# Mutating a minibinder against a DsrE/DsrF-like protein

The starting design is an 85-residue minibinder that sits against a DsrE/DsrF-like family protein using its first and third helices and a C-terminal loop. Every structure here is modeled, not measured, so read each effect on binding as a prediction.

Target sequence: MMGKLFVVATYGADDPNRATLAFLAAKAAKENGDDVELFLMNDAVLLAREGVAKNIQGVGLAPFPELLEILQILEVPILICKPCAEARGMTEEDLVEGAEMSGMYDLAEKAVESSVLSI

Starting binder: MRRALGQLRRATRIFAKYGYDLRPLDEARRRFLRLRDAGSRDAAAYEEVERLIREAAFGFLRDSRREKERQGLSDFPPLVFPRRR

Predicted complex (target, then binder):
Amino acid sequence: MMGKLFVVATYGADDPNRATLAFLAAKAAKENGDDVELFLMNDAVLLAREGVAKNIQGVGLAPFPELLEILQILEVPILICKPCAEARGMTEEDLVEGAEMSGMYDLAEKAVESSVLSI
Amino acid sequence: MRRALGQLRRATRIFAKYGYDLRPLDEARRRFLRLRDAGSRDAAAYEEVERLIREAAFGFLRDSRREKERQGLSDFPPLVFPRRR
Repeated sequence: MMGKLFVVATYGADDPNRATLAFLAAKAAKENGDDVELFLMNDAVLLAREGVAKNIQGVGLAPFPELLEILQILEVPILICKPCAEARGMTEEDLVEGAEMSGMYDLAEKAVESSVLSI
Repeated sequence: MRRALGQLRRATRIFAKYGYDLRPLDEARRRFLRLRDAGSRDAAAYEEVERLIREAAFGFLRDSRREKERQGLSDFPPLVFPRRR
């Protein structure tokens, strides 16, 4: 049975391993044939800022930039907490392809309808 | 047009980096070039190009997963196992 996984990421450059693991979980779920969306909040919002991914490298993990590119090819939606992004000086023009601003009502709606993995 | 081009370039770069055959992208590339050369603004046609790229990517990732499994375990690094010759 195809499932629906909603991955909520809260770490960015402050914990490169957790940032990478959240995206790896999304990739794995997509490869398994499930519907997958990522929601980035807190410091994780910066992972969707143009030019930031190249600076993310976890210990013992695959390079984050290529992981992001694979998810972009697969068109996994990347949703960003807008207040979190604005607090960090981000605008919609700063977002990588495939990312869009969202909010807590969308988070809640999707979380209620999905299996949720928070990292 | 811009999104389809970006996706085609991205997929081509990733497939080439890991030594995988680019031929699965041939139909998407052919359709993109035809649309571009015609100056087409048909959004649905460009979306179909993007779909073909996604399908090629699923094939690529499936092949990589099989190679990883043949070698004994999952996942950390590389994201994608190079094909053996």

Binder helix 1 lays basic side chains along the target's acidic Glu66, Glu69, Glu75 and Glu97. Helix 3 packs against target Lys30, Glu31, Ile70 and Leu74, and the loop reaches target Leu21, Leu24 and Gly60 through Ala62. Each mutant is made from, and compared with, the working design, meaning the best so far.

## p.Leu61Ala

Binder Leu61, in helix 3, packs against target Glu31, Ile70 and Leu74. The mutant's predicted affinity is lower than the starting design's. Alanine no longer reaches Ile70 and the binder shifts, losing helix 1's hydrogen bonds to target Gln72. Leucine's bulk probably helps seat the binder.

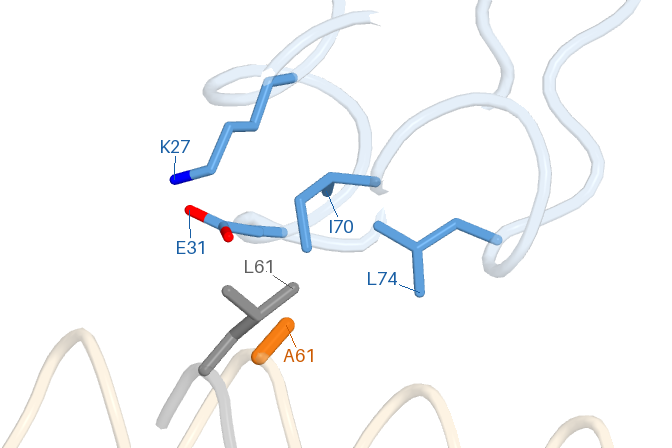
Binder p.Leu61Ala near target Lys27, Glu31, Ile70 and Leu74, with the old side chain gray, the new one orange and target residues blue. In every panel, a dashed line is a polar contact in that particular model; the text counts only contacts that most of the models share.

## p.Arg10Tyr/p.Glu50Val

Binder Arg10, in helix 1, lies on target Glu69, Gln72 and Ile73, hydrogen-bonds to Gln72 and forms a salt bridge with Glu97. Binder Glu50, in helix 3, sits near the like-charged target Glu75. The pair is expected to weaken binding. Tyrosine preserves the packing and hydrogen bond but not the bridge, while valine only grazes Glu75. The lost bridge is a plausible cause, though the mutations cannot be separated.

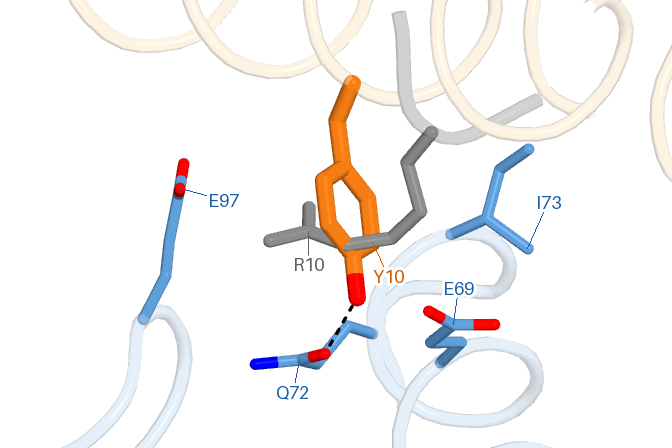
Binder p.Arg10Tyr with target Glu69, Gln72, Ile73 and Glu97.

## p.Arg10Gln

Here binder Arg10, the partner of target Gln72 and Glu97, changes alone. If we introduce glutamine, the prediction is much looser binding. No reliable bound arrangement emerges, so we can only infer that arginine's length and charge are missed.

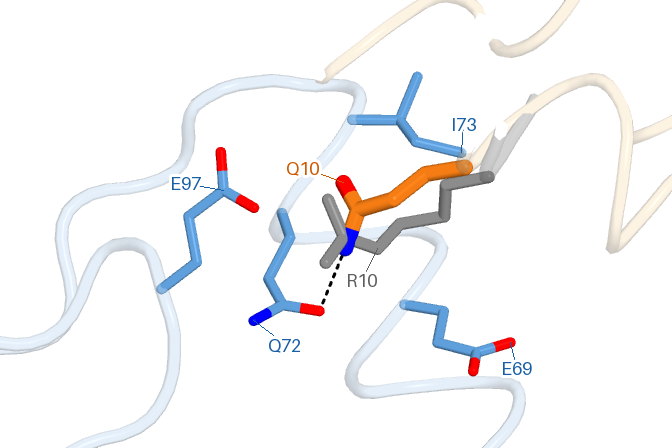
Binder p.Arg10Gln with target Glu69, Gln72, Ile73 and Glu97.

## p.Arg13Asn

One helical turn along, binder Arg13 forms a salt bridge with target Glu69. The mutant loses a great deal of predicted affinity. Again the model cannot place the binder with confidence; short, neutral asparagine presumably cannot replace the charge pair.

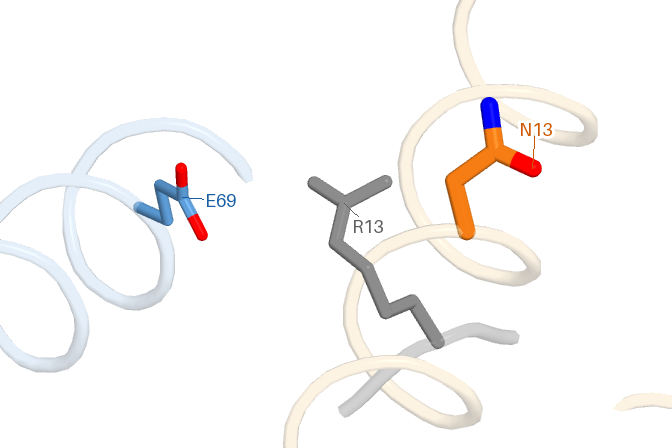
Binder p.Arg13Asn with target Glu69.

## p.Phe58Met

Binder Phe58, in helix 3, rests on target Lys30 and Leu74. In the model, this mutant binds about as well as the working design, which stays unchanged. Methionine reaches the same residues, suggesting that a sizeable nonpolar side chain suffices without a ring.

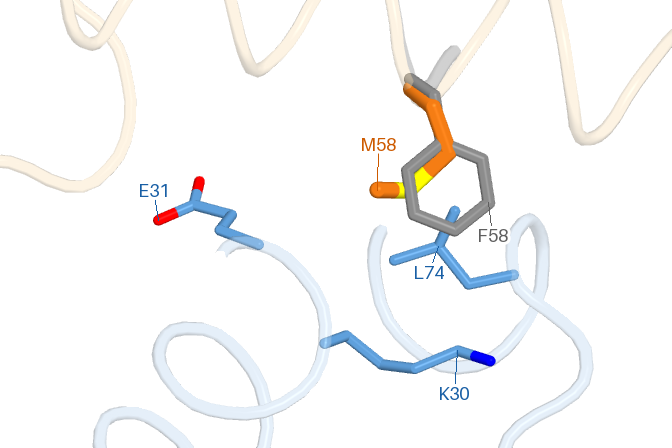
Binder p.Phe58Met with target Lys30, Glu31 and Leu74.

## p.Phe58Asp

Aspartate now replaces the binder ring lying on target Lys30 and Leu74. Predicted affinity is compromised. Asp58 hardly meets Leu74 and forms no salt bridge with Lys30. The patch seems to favor nonpolar contact, which lysine's aliphatic stem can also provide.

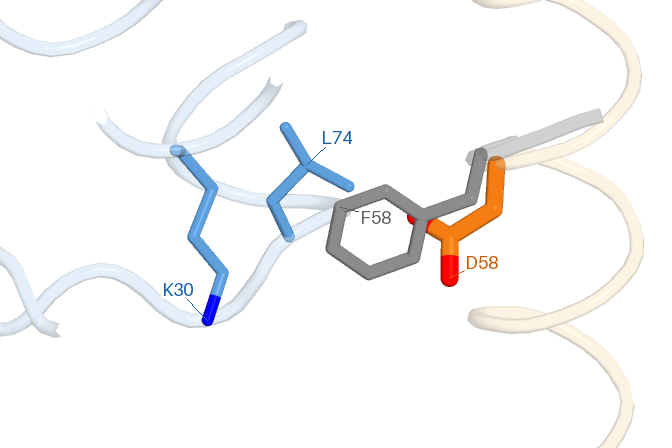
Binder p.Phe58Asp with target Lys30 and Leu74.

## p.Pro77Gln

Pro77, in the binder's loop, nestles against target Gly60, Leu61 and Ala62. The mutant's predicted affinity is higher, and it becomes the working design. Glutamine hydrogen-bonds to the backbone of target Gly60, and binder Phe76 gains a backbone-to-backbone hydrogen bond with target Ala62. Removing proline's constraint may let the loop settle against the target's main chain, offsetting the lost salt bridge between binder Lys17 and target Glu66.

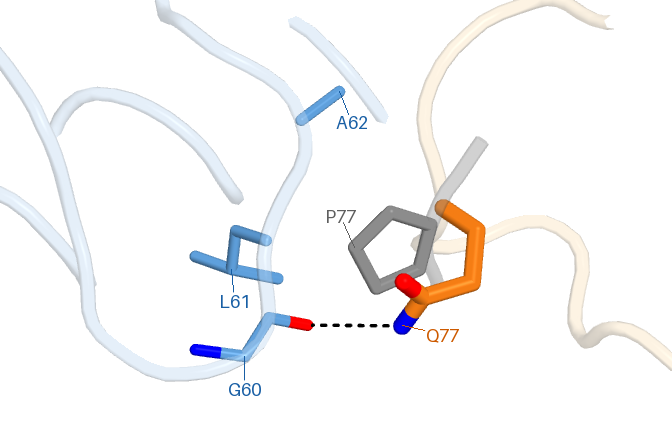
Binder p.Pro77Gln with target Gly60, Leu61 and Ala62.

## p.Arg10Glu

With Gln77 in place, binder Arg10 still engages target Gln72, Ile73 and Glu97. Reversing its charge is expected to weaken binding severely. Glutamate only brushes Gln72 and Ile73, and binder Gln7 loses its hydrogen bond to the Gln72 backbone. Repulsion from Glu97 probably compounds the loss of the bridge.

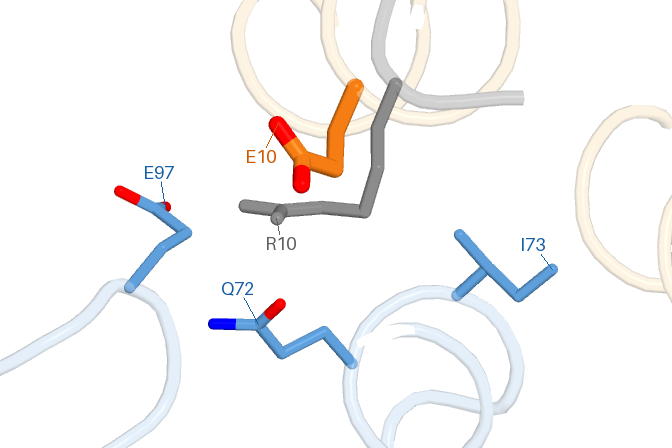
Binder p.Arg10Glu with target Gln72, Ile73 and Glu97.

## p.Arg10Asn

This mutation puts a small amide where binder Arg10 spans target Gln72, Ile73 and Glu97. The model gives far looser binding. Asn10 makes only glancing contact, and binder Gln7 again releases the target backbone. Polarity alone evidently does not replace reach and charge.

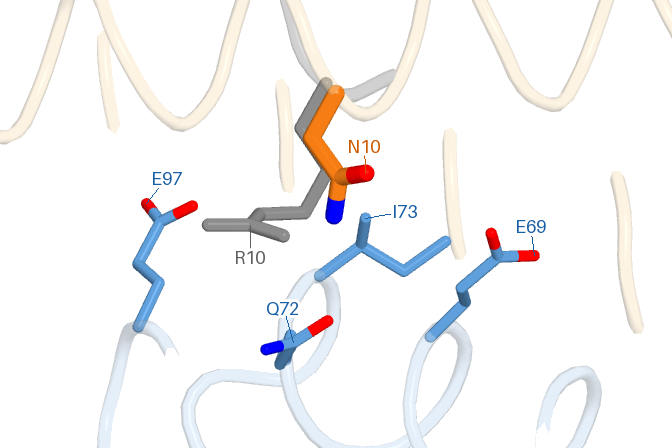
Binder p.Arg10Asn with target Glu69, Gln72, Ile73 and Glu97.

## p.Phe58Ala

Binder Phe58, covering target Lys30 and Leu74, is trimmed to a methyl group. The mutant loses predicted affinity. Ala58 has no lasting contact, and binder Gln7 and Arg10 lose their hydrogen bonds to target Gln72. Bulk in helix 3 may therefore help position helix 1.

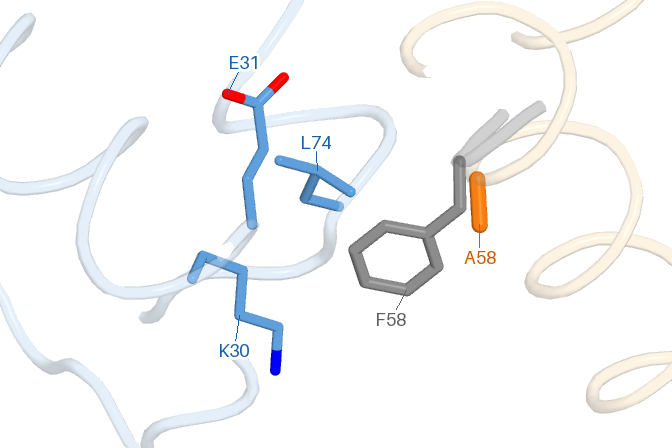
Binder p.Phe58Ala with target Lys30, Glu31 and Leu74.

## p.Arg10His

Histidine takes over from binder Arg10 beside target Gln72, Ile73 and Glu97. The mutant behaves as a poorer binder in the model, though it falls less far than the glutamate or asparagine mutants. His10 packs against Gln72 and Glu97 and hydrogen-bonds to the latter, probably a partial substitute for the salt bridge.

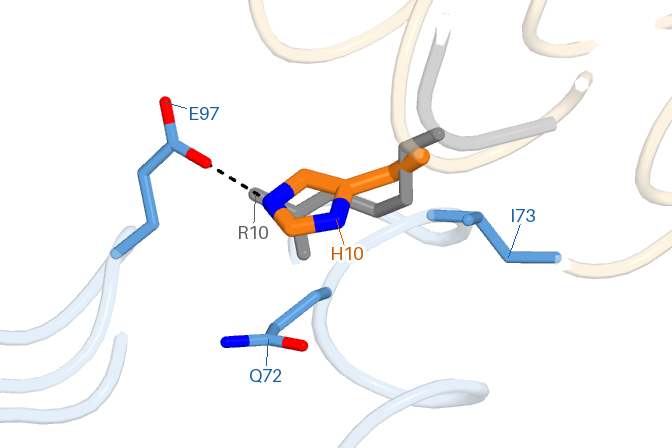
Binder p.Arg10His with target Gln72, Ile73 and Glu97.

## p.Arg10Asn/p.Gln77Tyr

These mutations replace binder Arg10, bridged to target Glu97, and binder Gln77, bonded to the backbone of target Gly60. Predicted affinity is badly compromised. Asn10 retains only packing on target Ile73, and Tyr77 finds no stable partner. Since p.Arg10Asn alone is already very costly, we learn only that tyrosine does not rescue it.

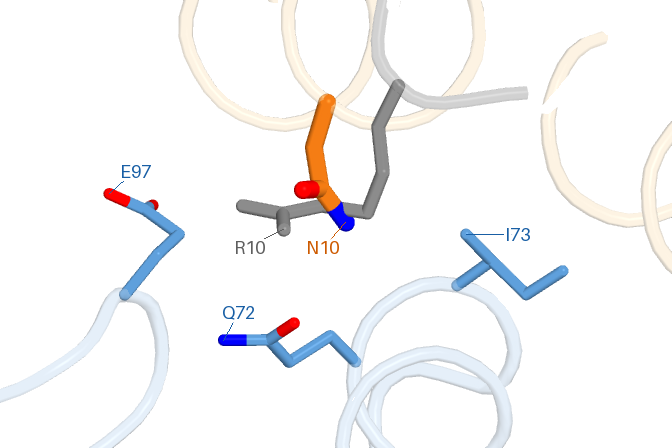
Binder p.Arg10Asn with target Gln72, Ile73 and Glu97.

## p.Arg10Asn/p.Tyr18Phe

The same replacement of Arg10 now accompanies a change at binder Tyr18, in helix 1, which packs against and hydrogen-bonds to target Glu66. Predicted affinity is lower than the working design's, though less drastically than with p.Arg10Asn alone. Phe18 keeps the packing without the hydrogen bond, and Asn10 now hydrogen-bonds to target Glu97. That bond may soften the loss, but why removing a distant hydroxyl would permit it is unclear.

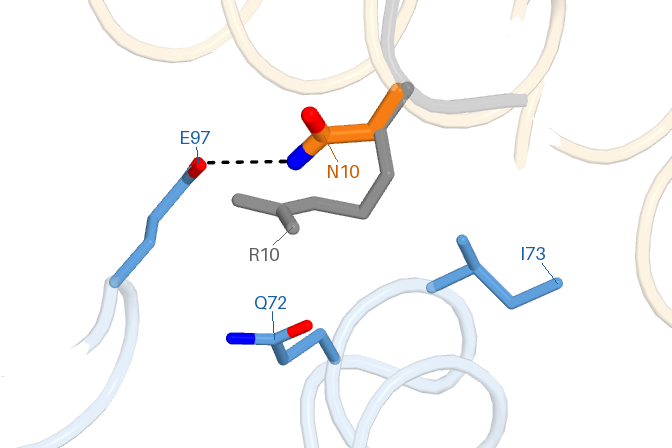
Binder p.Arg10Asn with target Gln72, Ile73 and Glu97.

## p.Leu79Pro

Leu79, in the binder's loop, packs on target Glu66 and Ile70, and its backbone hydrogen-bonds to Glu66. Proline is expected to improve binding, and joins Gln77 in the working design. Pro79 itself makes no persistent contact, but binder Lys17 recovers its salt bridge with Glu66 and binder Arg10 again packs on target Glu69. The benefit looks indirect: the loop may be yielding Glu66 to helix 1.

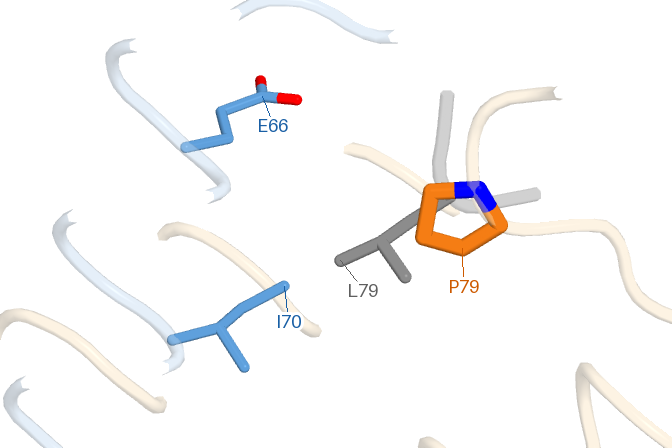
Binder p.Leu79Pro with target Glu66 and Ile70.

## p.Phe58Met with Gln77 and Pro79

In this background, binder Phe58 still lies on target Lys30 and Leu74. With methionine, predicted binding holds roughly steady, and phenylalanine is retained. Met58 packs only on Leu74, which suggests that leucine is the more important partner.

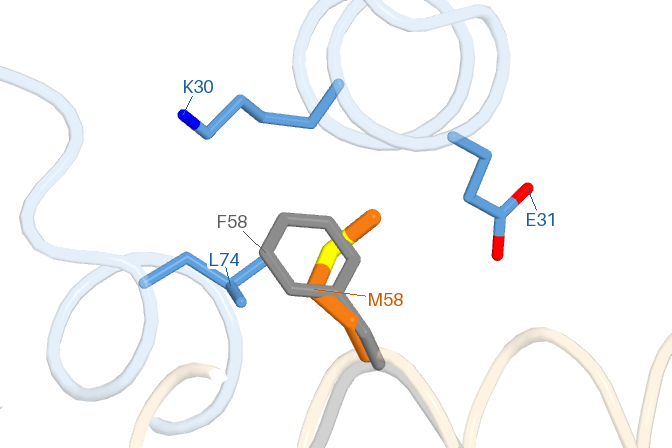
Binder p.Phe58Met with target Lys30, Glu31 and Leu74.

## p.Arg3Tyr/p.Glu50Arg

Binder Arg3, in helix 1, by now scarcely touches target Glu97, while binder Glu50 still faces target Glu75. The double mutant gains predicted affinity and becomes the working design. Tyr3 packs on Glu75 and Glu97 and hydrogen-bonds to the backbone of target Gln72. Arg50 turns a like-charge pairing into a salt bridge with Glu75, to which binder Gln7 now also hydrogen-bonds. Both mutations make chemical sense, but neither is tested alone.

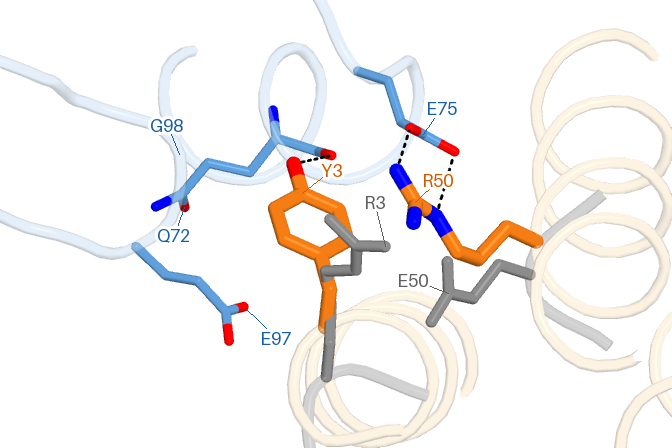
Binder p.Arg3Tyr/p.Glu50Arg with target Gln72, Glu75, Glu97 and Gly98.

## p.Leu61Arg

Binder Leu61 now packs against target Glu31 and Ile70. The arginine mutant behaves as a much weaker binder in the model and is not kept. Arg61 preserves those contacts and adds a salt bridge with Glu31, but presses against the positively charged target Lys27. Repulsion and the cost of partly burying a charge probably outweigh the bridge.

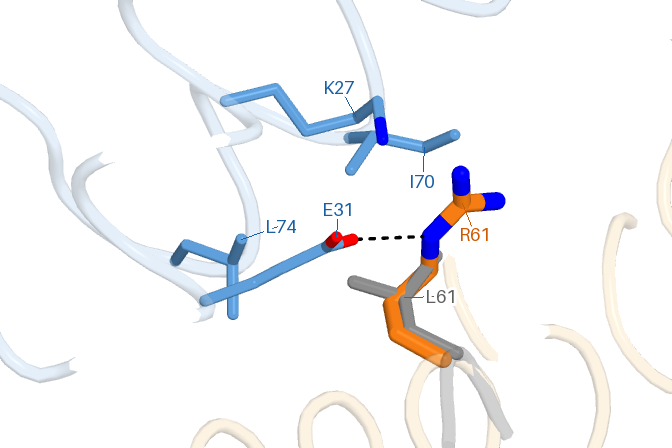
Binder p.Leu61Arg with target Lys27, Glu31, Ile70 and Leu74.

## What this target wants

The best design carries p.Arg3Tyr/p.Glu50Arg/p.Pro77Gln/p.Leu79Pro. It is predicted to bind far better than the start, with a confidently modeled interface.

Final binder: MRYALGQLRRATRIFAKYGYDLRPLDEARRRFLRLRDAGSRDAAAYEEVRRLIREAAFGFLRDSRREKERQGLSDFQPPVFPRRR

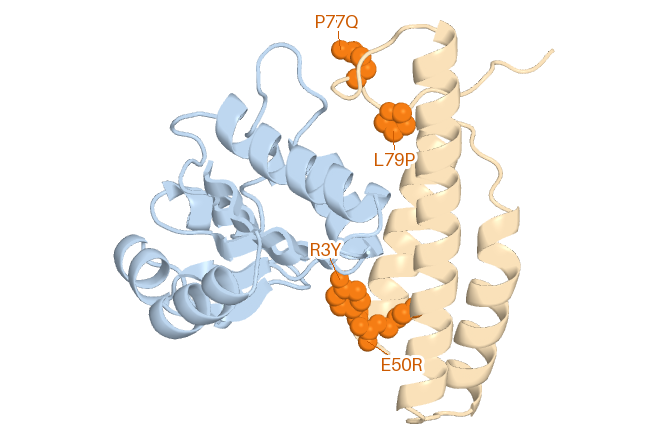
The final complex, with the target pale blue, the binder pale orange and side chains that differ from the start as orange spheres.

The predictions favor long, positive side chains facing the target's glutamates. Binder Arg10, paired with target Glu97, beats every replacement tried, and binder Arg13, paired with Glu69, does not tolerate asparagine. Binder Lys17 and Tyr18 engage target Glu66, while binder Arg50 and Arg54 pair with target Glu75. Tyrosine at binder position 3 is favored in combination with Arg50.

Helix 3 needs nonpolar bulk: phenylalanine or methionine at binder position 58 against target Leu74, and leucine at 61 against target Ile70. In the loop, binder Phe76 covers target Leu21, Leu24 and Leu61. Glutamine at binder position 77 and proline at 79 are favored, perhaps through loop shape, since neither is a steady contact in the final model.

The predictions argue against short or acidic residues at binder position 10, against alanine or charge at 58 and 61, and against adding a salt bridge that brings a positive charge up to target Lys27.